Engineer: The target is a DUF538 family protein from land plants, and the binder is a 64-residue minibinder.

Target sequence: MAEKEGAIVKKGHEEGLKMAVSLLEEFGLPMGLLPLADVIEVGFVKNTGYMWIQQNKKIEHKFKMISKMVSYDTEINGYIDKKRIKKLKGVKAKELMLWPPVNEMTVDDPPTGKIQFKSLAGITKTFPVEAFAAGQ

Starting binder sequence: SPYLRRFLLIKLRAAFAAIRAGRQIIRDFPGNEEIREEARELIRQVRRGMVEAIREYEEEEAAQ

In silico complex, binder last:
């Protein structure tokens, strides 16, 4: 509740998706990183970087280039800043038969063309940024 | 800092759960060496992450 104070909020799929994609672009993250399907609401707090996304149902998405399954819950939240989302909740990336939660996504700075997914369990996976381009 | 210590313990608990799950995969796939080696590598990565998390915690505590 307090985390959401002062947020810009967009409701509905078109406005919500547009805002989510523009946040990714603004902060230097690939625009296909969050392939949302039926967005109810997106909020963003400029002062803290806190953001949240509500969508109608959980989705699982396969990123074709890297054959990686990632799941996106009905609520996703975290803190976005330059080239990074930290304290991420609502996203899991499949490893073998496990779905470890993704705690952080970080594009390399200085640039190497790579993005990292890091779990609370200490699993770190590195992928080409291109795998998460819009429409992938 | 009690907050830093608590967050470290949360990370370590997640890491131990991942190791247990990885070991279960190894037991469950005795005829599939590829899956077993991937699980072993996952366990090794988790263990390295635990060491790093402890070092980062100690550095942050020492800086305060």
């Amino acid at each position: 509740m307090a985390e959401k104070e002062g947020a810009i909020v967009k409701k509905g799929h078109e406005e919500g998706l547009k805002m989510a994609v523009s946040l990714l672009e603004e902060f230097g993250l690939p625009m296909g990183l969050l392939p949302l399907a039926d967005v109810i609401e997106v909020g963003f707090v400029k002062n803290t970087g806190y953001m949240w996304i509500q969508q109608n149902k959980k989705i699982e998405h396969k990123f074709k280039m890297i054959s990686k399954m990632v799941s996106y819950d009905t609520e996703i939240n975290g803190y976005i800043d330059k080239k990074r989302i930290k304290k991420l909740k609502g996203v899991k990336a499949k490893e073998l038969m496990l779905w470890p939660p993704v705690n952080e996504m970080t594009v390399d700075d200085p640039p190497t063309g790579k993005i990292q997914f890091k779990s609370l369990a200490g699993i770190t996976k590195t992928f080409p940024v291109e795998a998460f381009a819009a429409g992938q | 800092s009690p907050y830093l210590r608590r967050f470290l313990l949360i990370k370590l608990r997640a890491a131990f759960a991942a190791i247990r799950a990885g070991r279960q995969i190894i037991r469950d796939f005795p005829g599939n060496e590829e899956i077993r080696e991937e699980a072993r590598e996952l366990i090794r990565q988790v263990r390295r992450g635990m060491v790093e998390a402890i070092r980062e915690y100690e550095e942050e505590e020492a800086a305060q």

What does the site look like?

Analyst: It is largely hydrophobic. The target's loops supply Glu95, Leu96, Met97, Leu98, Pro100, Leu120 and Ala121, and its strands supply Asn103 and Gly122 through Lys125. The binder faces it with two helices joined by a loop. All the structures and binding effects we discuss are computed, not measured. Each step is compared with the baseline, the best design so far.

Engineer: What's the verdict on p.Ala15Val, in the binder's first helix?

Analyst: Unfavourable, with weaker predicted binding. Ala15 just grazes the target's Ala121, and with valine the binder has no reliable placement. A branched side chain may be too bulky so close to that loop.

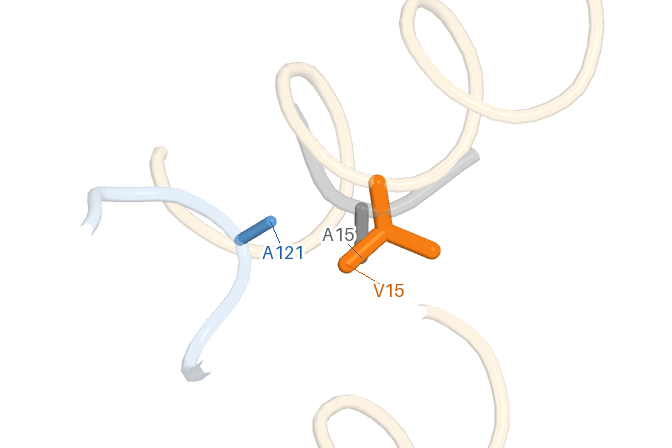
Close-up of p.Ala15Val near target Ala121, with the old side chain in gray, the new one in orange and the target's residues in blue. In every panel, a dashed line is a polar contact in that particular model; some don't hold up in repeat predictions, and the text doesn't count them.

Engineer: Is p.Ala21Val, further along that helix, an upgrade?

Analyst: No, a predicted downgrade. Ala21 rests against the target's Leu98, while the valine variant's position is too uncertain to read contacts from. Valine adds bulk and suits a helix less well, and either could matter.

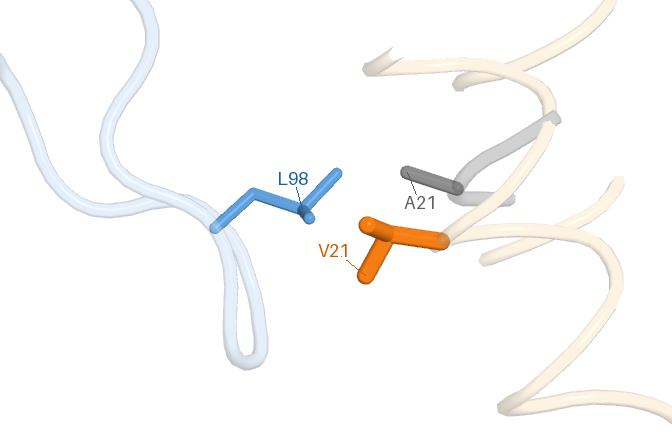
Close-up of p.Ala21Val with target Leu98.

Engineer: Would p.Gly49Ala, in the second helix, hurt how this binder sticks to the target?

Analyst: Yes, it's predicted to hurt. Gly49 lightly brushes the target's Gly122, and with alanine no convincing complex emerges. Facing glycines let backbones approach closely, so perhaps even a methyl group is too much.

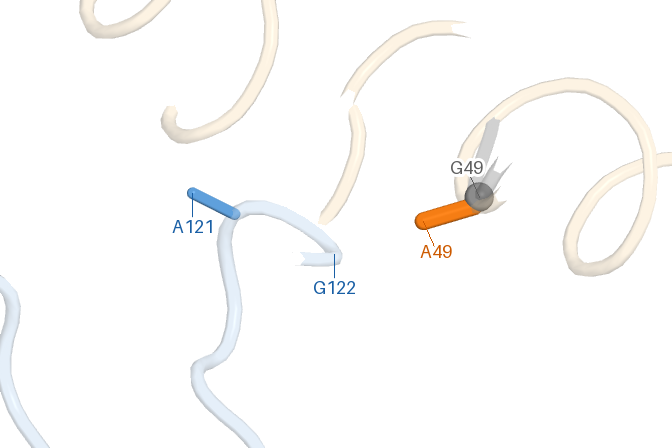
Close-up of p.Gly49Ala, laid onto the earlier design's pose, with target Ala121 and Gly122.

Engineer: Back in the first helix, what's the verdict on p.Ala15Gly?

Analyst: Neutral. Predicted binding is about the same. Glycine skims the target's Ala121 just as alanine does. Taken with the valine result, this suggests that being small matters more here than having the methyl group. The baseline keeps alanine.

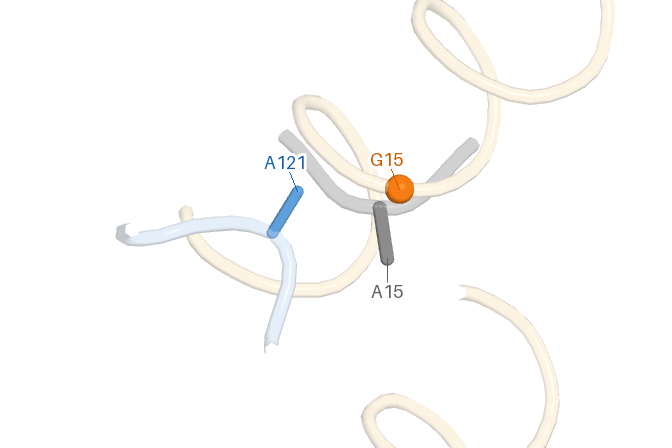
Close-up of p.Ala15Gly with target Ala121.

Engineer: Is p.Leu42Ala, in the second helix, an upgrade?

Analyst: No, it's modelled as a downgrade. Leu42 lies against the target's Ile123, and the alanine variant cannot be placed with confidence. Alanine is probably too short to cover that hydrophobic strand residue.

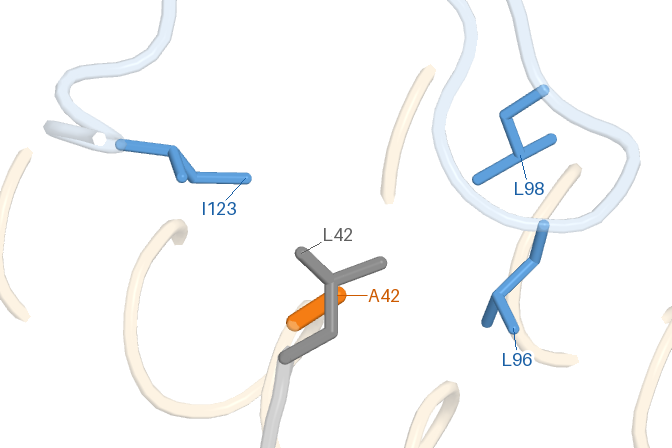
Close-up of p.Leu42Ala with target Leu96, Leu98 and Ile123.

Engineer: Would p.Leu42Val hurt binding?

Analyst: Yes, it's expected to. Leucine's contact with target Ile123 again gives way to an uncertain complex. Valine is hydrophobic but shorter than leucine, so both replacements point to a need for reach.

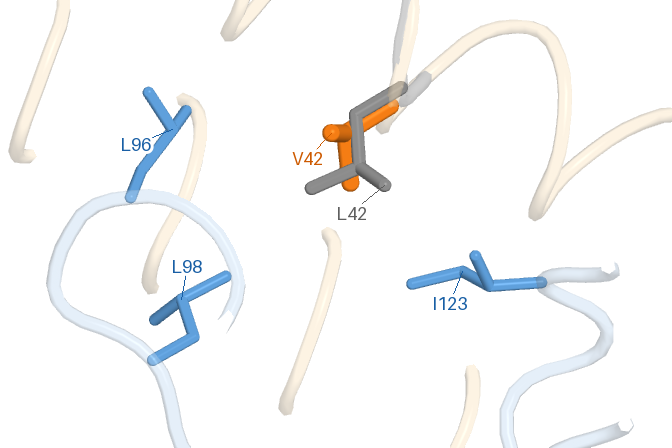
Close-up of p.Leu42Val with target Leu96, Leu98 and Ile123.

Engineer: What's the verdict on p.Ala21Leu, in the first helix?

Analyst: Unfavourable, with weaker computed binding. Alanine fits against the target's Leu98, but leucine leaves the binder without a dependable position. Leucine is comfortable in helices, so crowding is the likelier explanation for both this and valine at position 21.

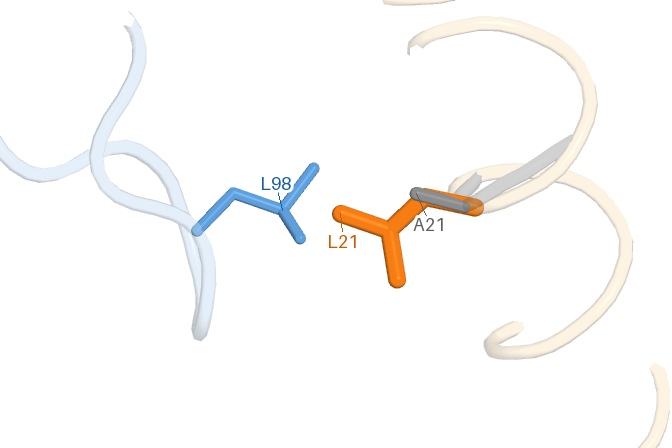
Close-up of p.Ala21Leu, laid onto the earlier design's pose, with target Leu98.

Engineer: Is p.Glu37Ala, in the second helix, an upgrade?

Analyst: No, more of a sidegrade in the predictions. Neither residue keeps in contact with the target, so the charge seems dispensable. Elsewhere, binder Ile25 picks up target Met97 while binder Phe7 loses target Leu120. The baseline is still the starting design.

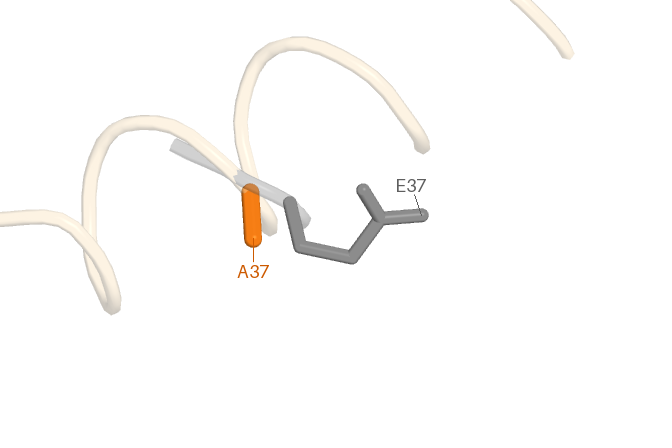
Close-up of p.Glu37Ala, with no target residue near enough to draw.

Engineer: Would p.Ile25Trp, late in the first helix, hurt how the binder sticks?

Analyst: Yes, it's predicted to hurt. Ile25 nestles against the target's Leu96 and Leu98, whereas tryptophan yields no trustworthy arrangement. Its broad, rigid ring may not fit against those leucines.

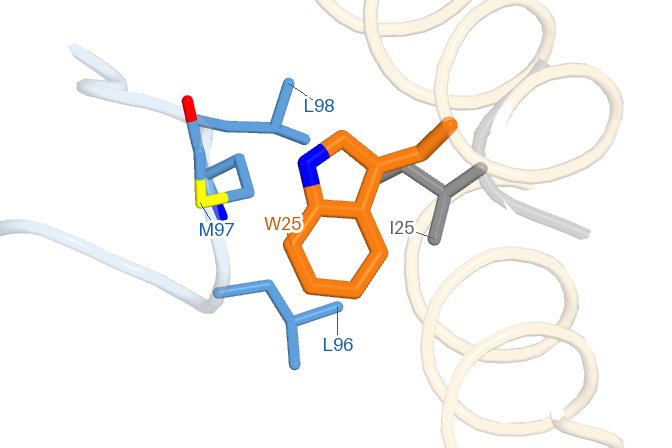
Close-up of p.Ile25Trp with target Leu96, Met97 and Leu98.

Engineer: What's the verdict on p.Gly22Tyr, in the same helix?

Analyst: Favourable: predicted binding improves. Gly22 has no lasting contact with the target. Tyrosine packs against the target's Leu96, Leu98 and Ile123 and hydrogen-bonds to the backbone of its Glu95. Binder Ile35 and Leu42 also gain contact with target Leu96.

The ring plausibly fills a hydrophobic gap between loop and strand, with a polar tip suited to exposed backbone. Replacing glycine may steady the helix too. This variant becomes the baseline.

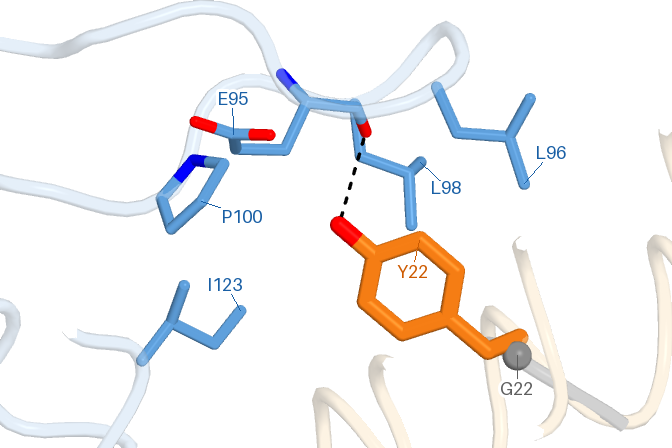
Close-up of p.Gly22Tyr with target Glu95, Leu96, Leu98, Pro100 and Ile123.

Engineer: Is p.Tyr3Glu, at the start of the first helix, an upgrade?

Analyst: Yes, a predicted upgrade. Neither tyrosine nor glutamate consistently touches the target, although binder Ile10 now meets target Leu120. Glutamate often stabilises the amino end of a helix, but the contacts offer no direct explanation. Glu3 joins Tyr22 in the baseline.

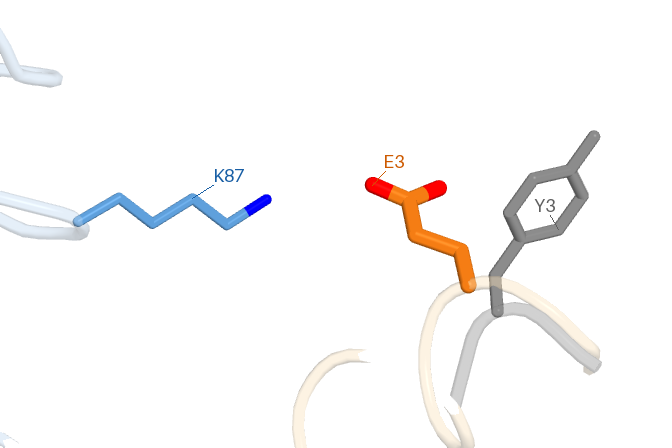
Close-up of p.Tyr3Glu with target Lys87.

Engineer: Would p.Ala21Gly, next to the binder's Tyr22, hurt binding?

Analyst: No, it's predicted to help, actually. Alanine presses on the target's Leu98, whereas glycine only grazes it, and binder Ile25 gains packing with target Leu96 relative to the baseline. Losing the methyl may let the helix settle better, which fits the poorer results for valine and leucine here, though those variants lack Tyr22 and Glu3. Gly21 is carried forward.

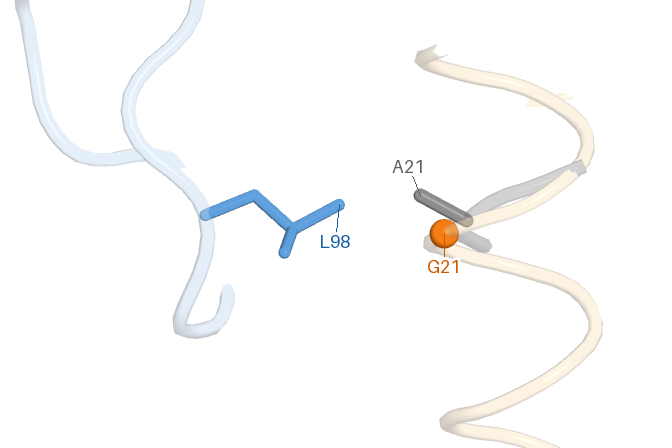
Close-up of p.Ala21Gly with target Leu98.

Engineer: What's the verdict on p.Ile54Val, in the second helix?

Analyst: Neutral. Modelled binding is essentially unchanged. Neither side chain engages the target steadily, which probably explains why the small trim matters little. Ile54 stays.

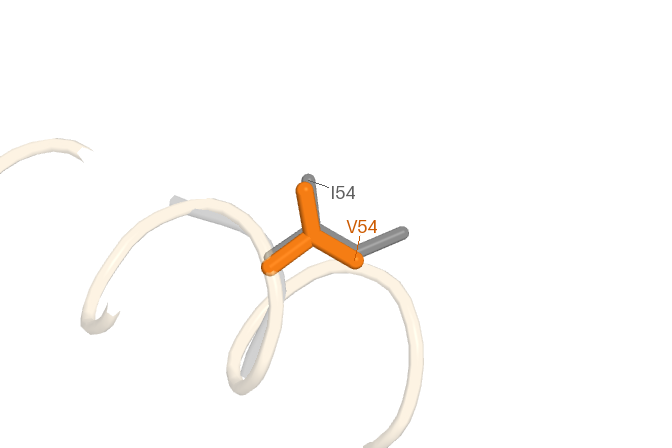
Close-up of p.Ile54Val, with no target residue near enough to draw.

Engineer: Is p.Phe29Val, in the binder's loop, an upgrade?

Analyst: No, a computed downgrade. Phe29 leans on the target's Met97, and valine loses that contact without making another. Aromatic rings pair well with methionine's polarisable side chain, and valine probably cannot reach it. The baseline keeps Phe29.

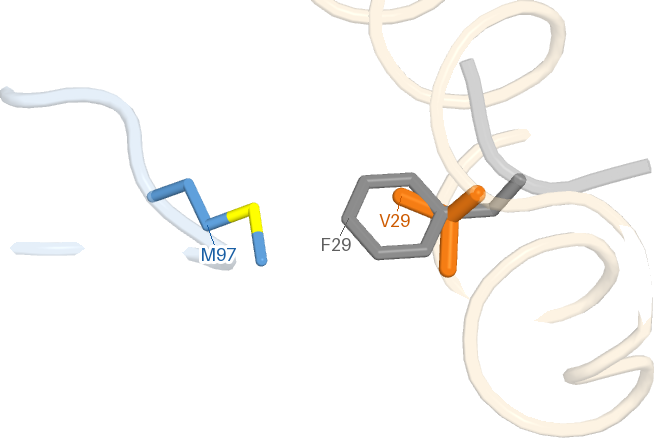
Close-up of p.Phe29Val with target Met97.

Engineer: Would p.Ile10Thr, in the first helix, hurt how the binder sticks?

Analyst: No, the prediction is for no real effect. Both residues sit against the target's Leu120. Threonine branches like isoleucine and retains a methyl group, which may be enough here. Ile10 remains.

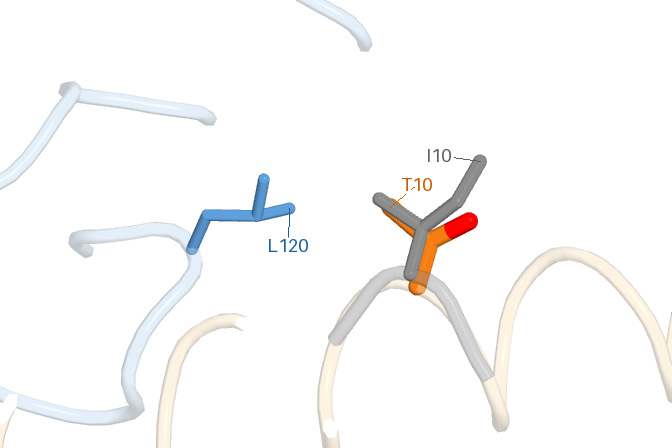
Close-up of p.Ile10Thr with target Leu120.

Engineer: What's the verdict on p.Glu38Asn, in the second helix?

Analyst: Unfavourable, with weaker binding expected. Glutamate and asparagine both pack against the target's Leu96, so the contacts don't explain the drop. Asparagine's shorter chain or lower helix preference might contribute. Glu38 stays.

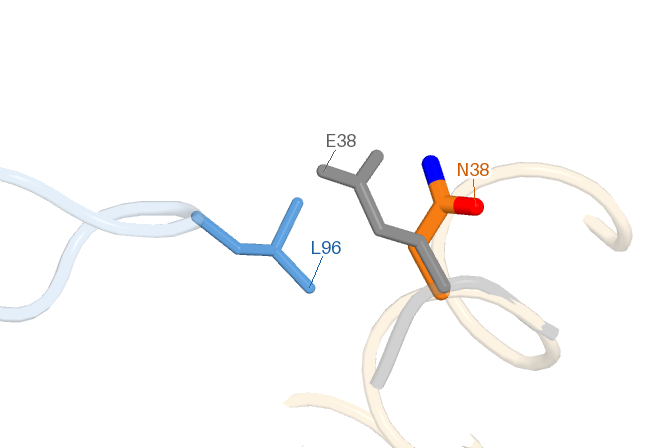
Close-up of p.Glu38Asn with target Leu96.

Engineer: Which design ranks best overall?

Analyst: The one carrying p.Tyr3Glu, p.Ala21Gly and p.Gly22Tyr. Its predicted binding is far better than the starting design's, and its interface is modelled with confidence.

Final binder sequence: SPELRRFLLIKLRAAFAAIRGYRQIIRDFPGNEEIREEARELIRQVRRGMVEAIREYEEEEAAQ

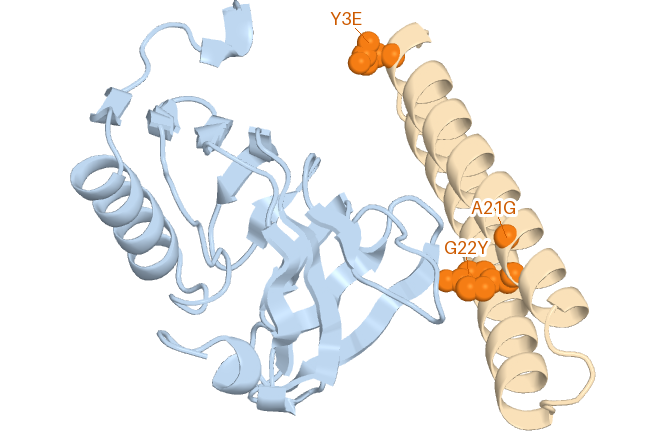
The whole final complex, with the target in pale blue, the binder in pale orange and the side chains that differ from the start as orange spheres.

Engineer: So what does this target want from a binder?

Analyst: The predictions favour hydrophobic cover over the target's Leu96, Met97, Leu98 and Ile123. On the binder, that means a tyrosine at 22 to bridge loop and strand and bond to the backbone of target Glu95. Around it, they favour a medium-sized aliphatic residue at 25, an aromatic ring at 29, leucine's reach at 42 and glutamate over asparagine at 38.

Binder Ile35, Gln45 and Val46 complete that patch, with Gln45 hydrogen-bonding to the backbone of target Thr124, though no step varies them. Binder Phe7, Ile10, Lys11 and Ala14 gather around target Leu120, and threonine is tolerated at 10. Away from the contacts, glutamate is preferred to tyrosine at 3, while the mutations at 37 and 54 change little.

The predictions argue against shortening binder residues 29 and 42, or putting tryptophan at 25. They also disfavour bulk where the helices pass close to the target, preferring alanine or glycine at 15 and glycine at both 21 and 49.